The target is a bacterial NIF system FeS cluster assembly NifU C-terminal domain-containing protein.

Target sequence: MINEIEEILDEIRPYMRLHSGGVEVVEVDECCGIVKVRLAGACASCPLAEITLKGLVETVIKERAEWVKEVIAVKDICE

Starting nanobody, numbered sequentially: QVQLVESGGGLVQPGRSLRLSCAASGYSSSYSLWAWYRQAPGKQRELVASILSYGNAAYADSVKGRFTISRDNGKNTVYLQMNSLKPEDTAVYYCNVEPRSYWGQGTQVTVSS

Predicted structure:
Amino acid sequence: MINEIEEILDEIRPYMRLHSGGVEVVEVDECCGIVKVRLAGACASCPLAEITLKGLVETVIKERAEWVKEVIAVKDICE
Amino acid sequence: QVQLVESGGGLVQPGRSLRLSCAASGYSSSYSLWAWYRQAPGKQRELVASILSYGNAAYADSVKGRFTISRDNGKNTVYLQMNSLKPEDTAVYYCNVEPRSYWGQGTQVTVSS
Repeated sequence: MINEIEEILDEIRPYMRLHSGGVEVVEVDECCGIVKVRLAGACASCPLAEITLKGLVETVIKERAEWVKEVIAVKDICE
Repeated sequence: QVQLVESGGGLVQPGRSLRLSCAASGYSSSYSLWAWYRQAPGKQRELVASILSYGNAAYADSVKGRFTISRDNGKNTVYLQMNSLKPEDTAVYYCNVEPRSYWGQGTQVTVSS
């Protein structure tokens, strides 16, 4: 399940890197259909880019992993 | 159902400019991201530029300062303005949108004296 989500995210990571950002999987709760991700890099320094990239991540995960009901984005507060 | 059509390619001399267009037709939808890729003979396809739905743009280092990506949401069209063209820019240029990963058929750009 985490590997499935990582494979899905690998398809969009080139775009995130171009925009000086990244994404990591924080938690997968298969029971409740919840995936938590963390947006990293310059995504946190540009609110509009963060909103757009969060939306892209959420949409791609939900479309390709049908068991996922909710994607939660947490901020990168740790180094 | 969705078609992306690139146009604006051609043969130009080094130092000149071209403007590529990519228009989406068929089913209309909001995309989070538009991108331009290019592929030269014998090379891997590379991401050149990307623009987010709110207008944030990013570029590969090889084209920064020379290429500009822009979009016209009213026309469902994205553009790539290519200035100061070099022979190394010779490639087939492809338009791409996400999240649904639609691709155009490509337009040839040739920069040669």

All structures and binding changes here are computed predictions, not measurements.

## Step 1: S50D+Y54D+Y59V

In the binder's CDR2 region, Ser50 hydrogen-bonded to target His19, Tyr54 packed against target Leu48, and Tyr59 grazed target Leu18. Introduced together, these mutations impaired predicted binding. No reliable pose emerged, so the starting design remained the current lead. Placing charges at closely packed sites may have been costly.

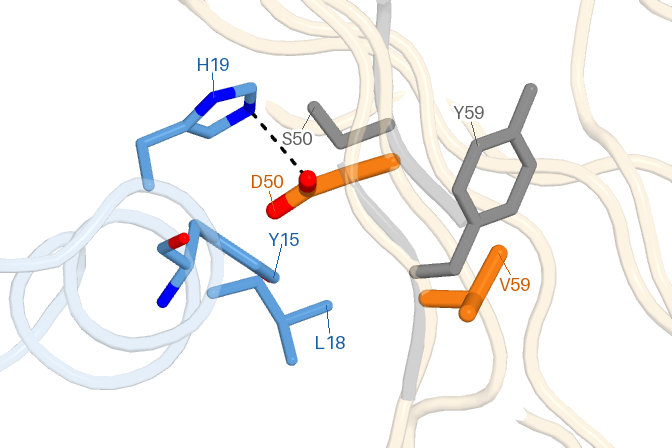
S50D and Y59V near target Tyr15, Leu18 and His19, with old side chains gray, new ones orange and target residues blue. In every panel, a dashed line is a polar contact in that particular model; the description keeps to bonds found in a majority of the models.

## Step 2: S50N+S53I+R100A

Binder Ser50 and Ser53 hydrogen-bonded to target His19 and Thr52, respectively, while Arg100 in CDR3 formed a salt bridge with target Glu63. This variant was predicted to bind far more weakly than the current lead. Its placement was uncertain. Alanine cannot make that salt bridge, but any of the mutations could have been responsible.

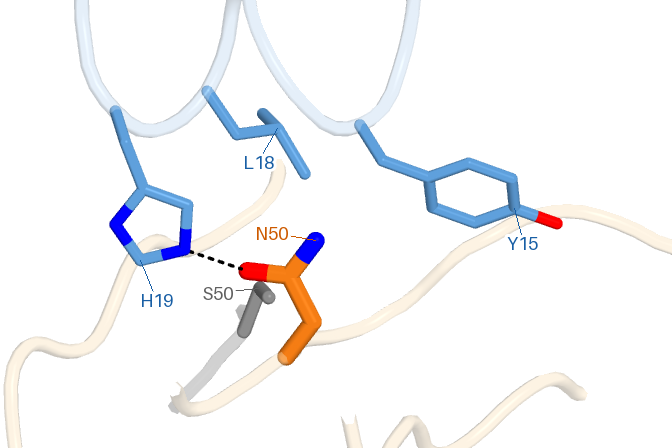
S50N near target Tyr15, Leu18 and His19.

## Step 3: Y59W

Binder Tyr59 only brushed target Leu18. The Y59W variant's computed affinity seemed about the same as the current lead's. Tryptophan stayed just as peripheral, so its larger ring apparently added nothing.

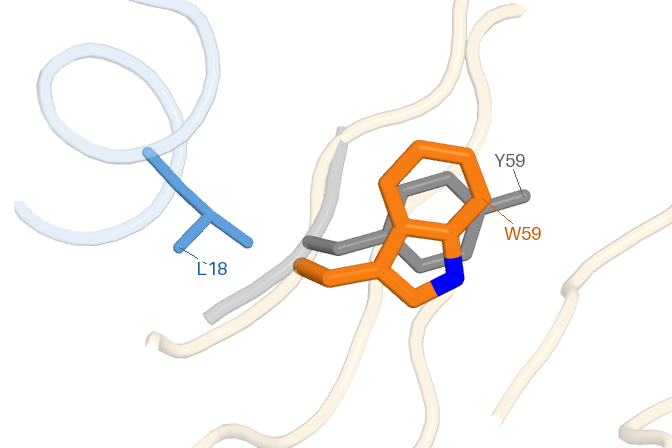
Y59W beside target Leu18.

## Step 4: S32D

Ser32, in the binder's CDR1, packed against target Leu56. Predicted affinity following S32D turned out essentially unchanged. Aspartate gave up that contact and only grazed target Thr52, while binder Arg100 gained packing with target Glu63. These small changes may have offset each other.

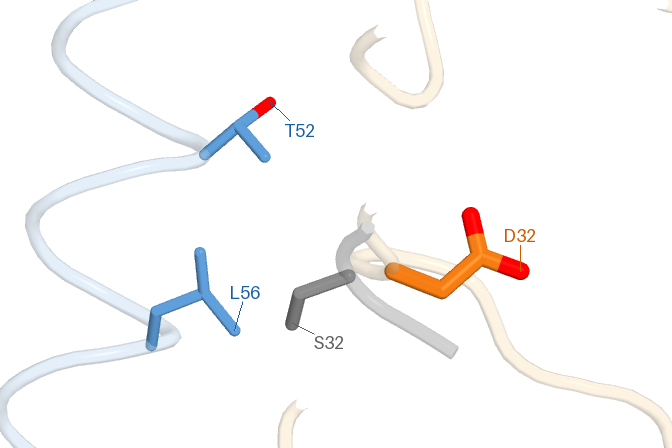
S32D near target Thr52 and Leu56.

## Step 5: I51Q

Ile51 in the binder's CDR2 made marginal contact with target His19. Introducing I51Q had no clear effect on modelled binding. Glutamine remained marginal too. Binder Tyr31 gained packing on the target's own Ile51, and backbone hydrogen bonds formed to target His19 and Thr52, without evident benefit.

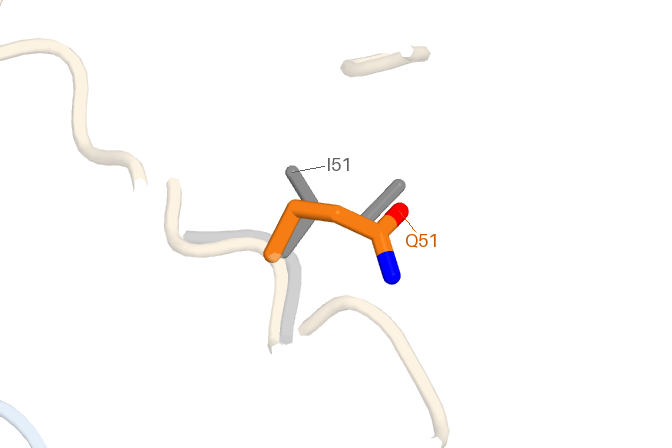
I51Q, with no target residue close enough to draw.

## Step 6: S53L

Binder Ser53 hydrogen-bonded to target Thr52. The S53L variant was predicted to bind more strongly and became the current lead. Leucine hardly reached Thr52, and a salt bridge between binder Glu98 and target Arg64 disappeared. However, binder Tyr31 settled against target Ile51, Thr52 and Gly55. The benefit may have been indirect, through the way the loops sat.

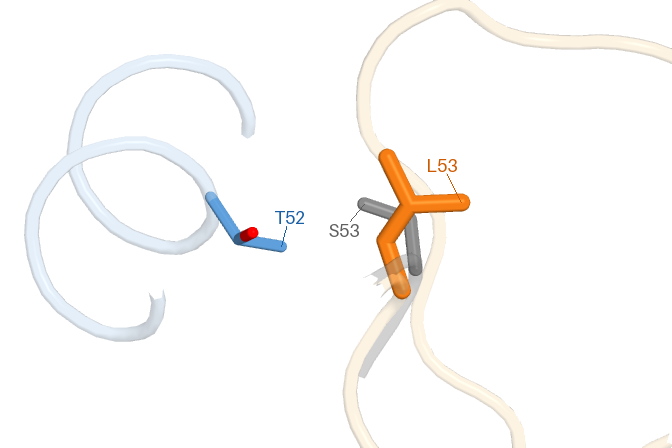
S53L beside target Thr52.

## Step 7: I51L

Binder Ile51 still only skimmed target His19. With I51L, computed affinity appeared to match the current lead's. Leucine made no lasting target contact. Binder Tyr31 lost its packing, but Ser32 met target Leu56, Asn56 met target Ala49, and Glu98 regained its bridge to target Arg64, perhaps an even trade.

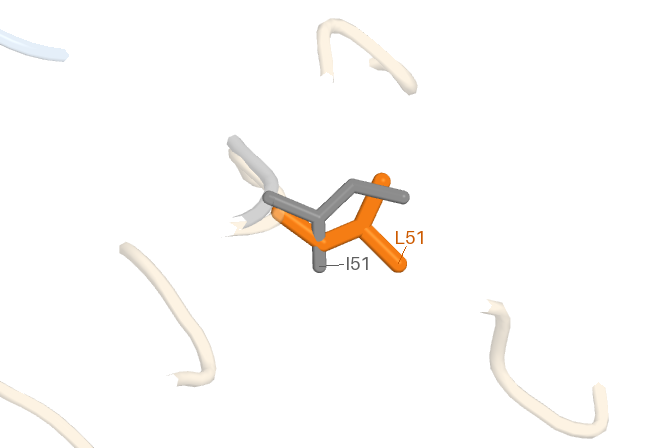
I51L, with no target residue near enough to show.

## Step 8: Y31P+S50Y+A57D

Binder Tyr31 rested on target Ile51, Thr52 and Gly55, Ser50 hydrogen-bonded to target His19, and Ala57 grazed that histidine. Modelled affinity following these mutations came out lower.

The pose shifted. Binder Tyr50 kept a hydrogen bond to His19 and spread across target Tyr15, Leu18, Thr52 and Leu56, while Pro31 and Asp57 offered little. Binder Leu52 lost its packing on target His19, Ala49 and Leu53, suggesting that the bulky tyrosine displaced a well-fitted neighbor.

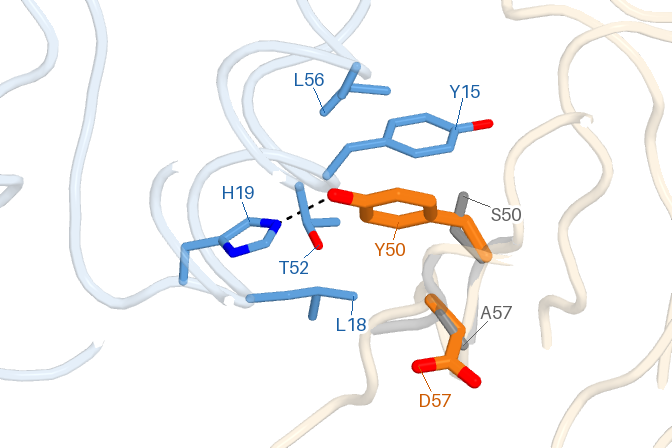
S50Y and A57D near target Tyr15, Leu18, His19, Thr52 and Leu56, with the old binder laid onto the new pose.

## Step 9: P99V

Pro99 in the binder's CDR3 packed against target Leu56 and Thr59. Introduced into the current lead, P99V weakened predicted binding. Valine touched target Glu11, Tyr15 and Leu56 and made a backbone hydrogen bond to target Arg64. Binder Tyr31 lost its packing, but that also happened harmlessly in step 7, so the contacts did not readily explain the decline.

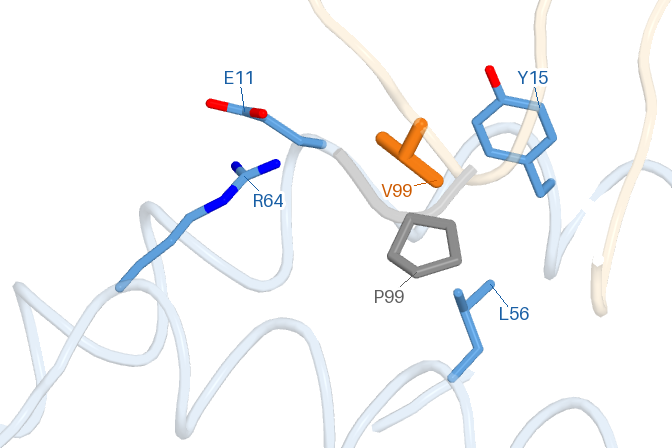
P99V near target Glu11, Tyr15, Leu56 and Arg64, with the old binder overlaid on the new pose.

## Step 10: A58N

Ala58 in the binder's CDR2 nestled against target Leu18 and His19. The A58N variant was expected to bind far more weakly than the current lead. It could not be placed reliably. A snug site suited to a methyl group probably had no room for a larger, polar amide.

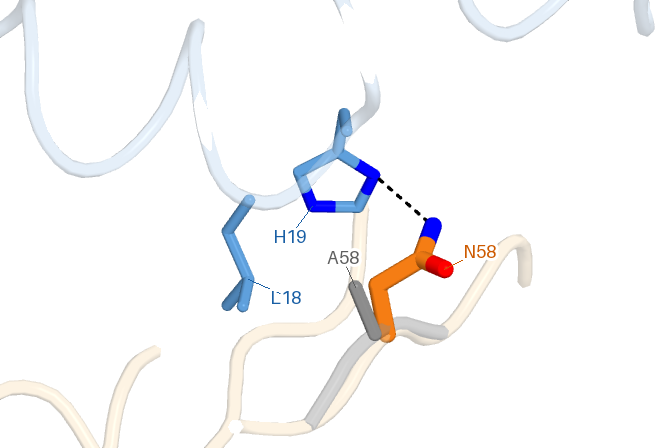
A58N beside target Leu18 and His19.

## Step 11: A57S

Binder Ala57 lay at the fringe of target His19. The A57S variant's predicted affinity seemed level with the current lead's. Serine stayed at the fringe, where its hydroxyl apparently found no partner.

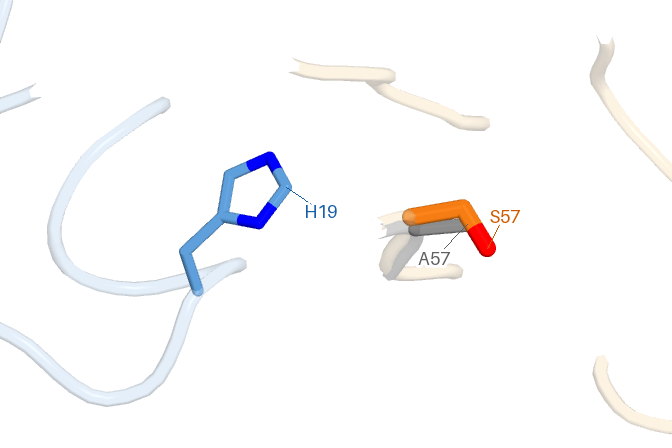
A57S beside target His19.

## Step 12: S32H+P99V+S101R

In the current lead, binder Ser32 grazed target Thr52, Pro99 packed on target Leu56 and Thr59, and Ser101 had no stable contact. Computed affinity following these mutations turned out higher, making this the current lead.

Binder His32 covered target Thr52, Gly55 and Leu56, while Tyr31 let go. Val99 packed against target Glu11, Tyr15, Leu56 and Val60, with a backbone hydrogen bond to Arg64. Arg101 formed a salt bridge with target Glu11, despite lying near the like-charged Arg64. Binder Asn56 and Glu98 also gained contacts. Because P99V alone was unfavorable, the gain probably depended on one or both accompanying mutations.

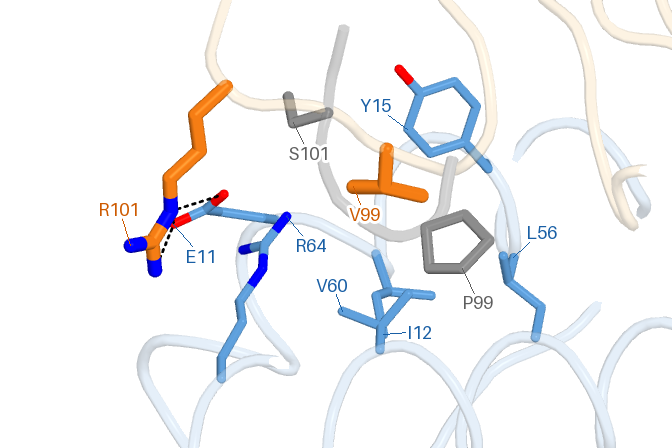
P99V and S101R near target Glu11, Tyr15, Leu56, Val60 and Arg64, with the old binder laid onto the new pose.

## Step 13: S50M+I51L+L53F

Binder Ser50 held its hydrogen bond to target His19, while Ile51 and Leu53 only brushed target His19 and Thr52, respectively. Introduced together, these mutations severely impaired modelled binding. No dependable pose was found. I51L had been tolerated earlier, so suspicion fell on the bulkier methionine or phenylalanine.

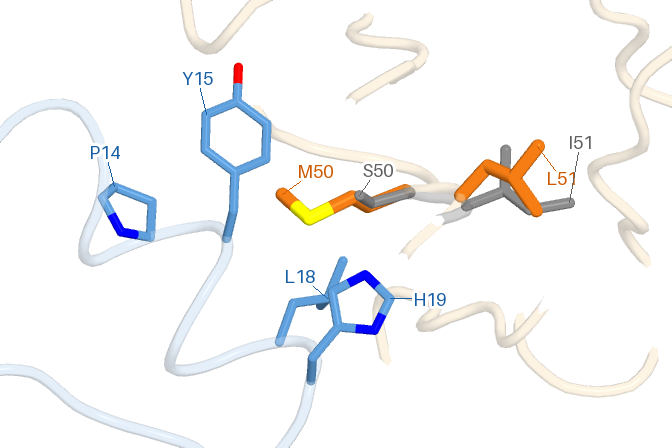
S50M and I51L near target Pro14, Tyr15, Leu18 and His19, with the variant laid onto the earlier pose.

## Step 14: N56E+E98L+R101S

Binder Asn56 hydrogen-bonded to target His19 and packed on Ala49, Glu98 touched target Leu56, and Arg101 paired with target Glu11. This variant was predicted to bind far more weakly than the current lead.

Binder Glu56 kept only the Ala49 contact, Leu98 disengaged, and Ser101 merely grazed target Glu63. Binder Arg100 took over the Glu11 bridge, but Val99 lost its hold on target Leu56, Val60 and Arg64. Loosening both CDR2 and CDR3 plausibly caused the drop.

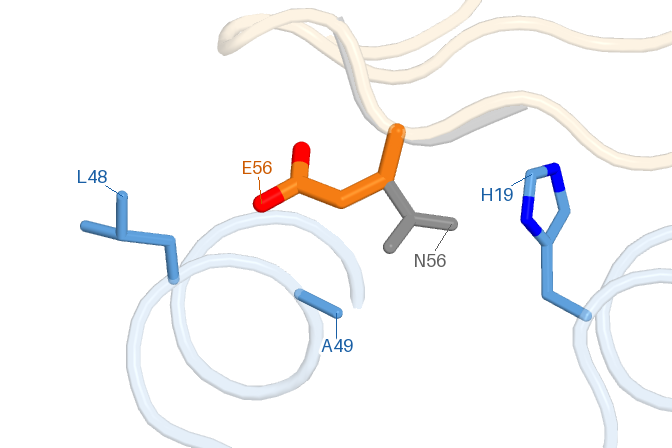
N56E near target His19, Leu48 and Ala49.

## Step 15: N56D

Binder Asn56 linked target His19 and Ala49. The N56D variant's computed affinity appeared comparable to the current lead's. The similarly sized aspartate preserved both the hydrogen bond and the packing, suggesting that negative charge itself was acceptable here.

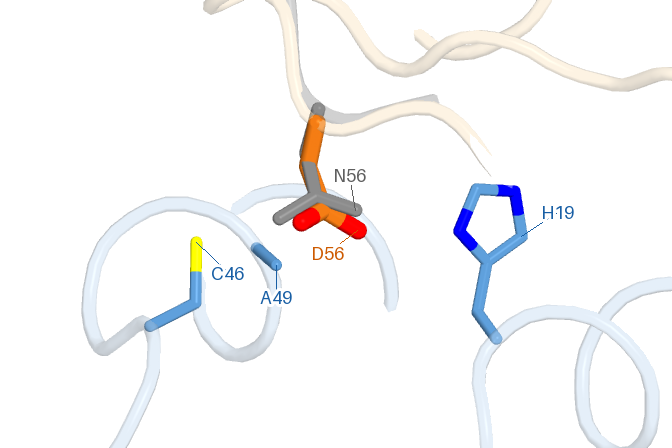
N56D near target His19, Cys46 and Ala49.

## Step 16: H32K+A35V+I51G

Binder His32 lay across target Thr52, Gly55 and Leu56, Ala35 packed on target Tyr15, and Ile51 skimmed target His19. Predicted affinity following these mutations was lower.

Binder Lys32 kept the packing and added a hydrogen bond to target Thr59, Val35 still met Tyr15, and Gly51 made no steady contact. However, binder Asn56 lost target His19 and Ala49, and Glu98 lost target Leu56. Glycine may have loosened CDR2, though its effect was not isolated.

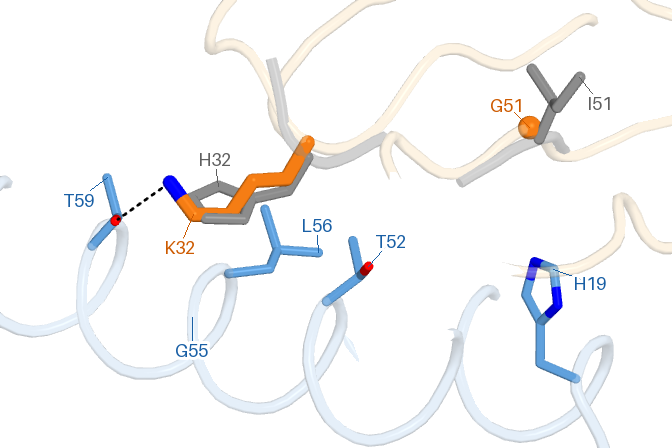
H32K and I51G near target His19, Thr52, Gly55, Leu56 and Thr59.

## Step 17: L33F+N56Y+V99K

Binder Leu33 and Val99 both packed against target Tyr15 and Leu56, and Asn56 hydrogen-bonded to target His19. Introducing these mutations sharply reduced predicted binding. The pose was unresolved. The larger rings may have crowded the interface, and lysine would have brought positive charge to a largely nonpolar patch near target Arg64.

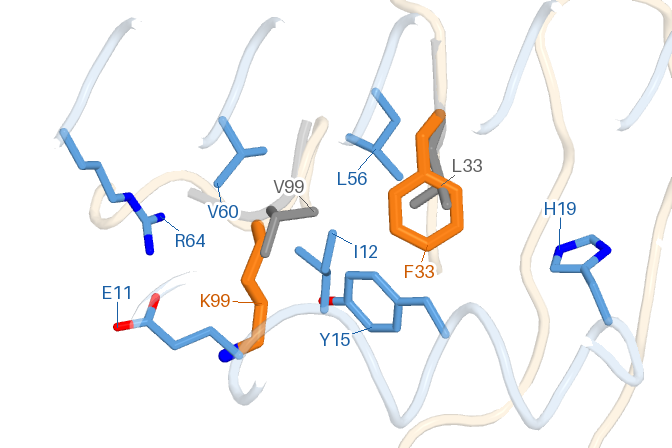
V99K and L33F near target Tyr15, His19, Leu56, Val60 and Arg64.

## What this target wants

The best design came from step 12 and carried S32H+S53L+P99V+S101R. It was predicted to bind far better than the starting nanobody, with moderate confidence in its interface.

Final sequence: QVQLVESGGGLVQPGRSLRLSCAASGYSSSYHLWAWYRQAPGKQRELVASILLYGNAAYADSVKGRFTISRDNGKNTVYLQMNSLKPEDTAVYYCNVEVRRYWGQGTQVTVSS

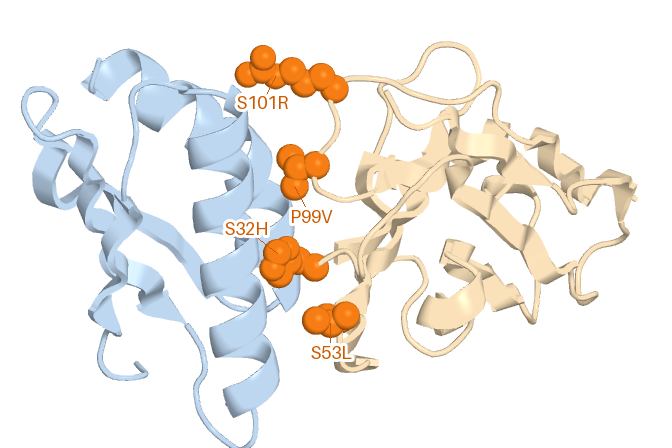
The final complex, with the target pale blue, the binder pale orange and side chains changed from the start as orange spheres.

The predictions favored a close fit around target Tyr15, Leu18 and His19. Binder Leu33, Ala35, Tyr37 and Leu47 surrounded Tyr15, with Tyr37 also hydrogen-bonding to it. Near His19, the preference was for small residues: alanine at binder position 58, serine at 50, and a short hydrogen-bonding asparagine or aspartate at 56. Binder Leu52 and Tyr54 supplied nonpolar packing against the target helix bearing Leu48 and Thr52, and leucine was favored over serine at binder position 53.

Binder His32, Val99 and Arg101 were favored as a set, covering target Leu56 and pairing with target Glu11, while binder Arg100 paired with target Glu63. Binder positions 51, 57 and 59 tolerated some substitutions without predicted gain.

The predictions argued against asparagine at binder position 58 and against P99V alone. They also disfavored every variant that replaced binder Ser50, although each carried other mutations. Above all, they discouraged adding bulk or polarity where small side chains already fitted tightly.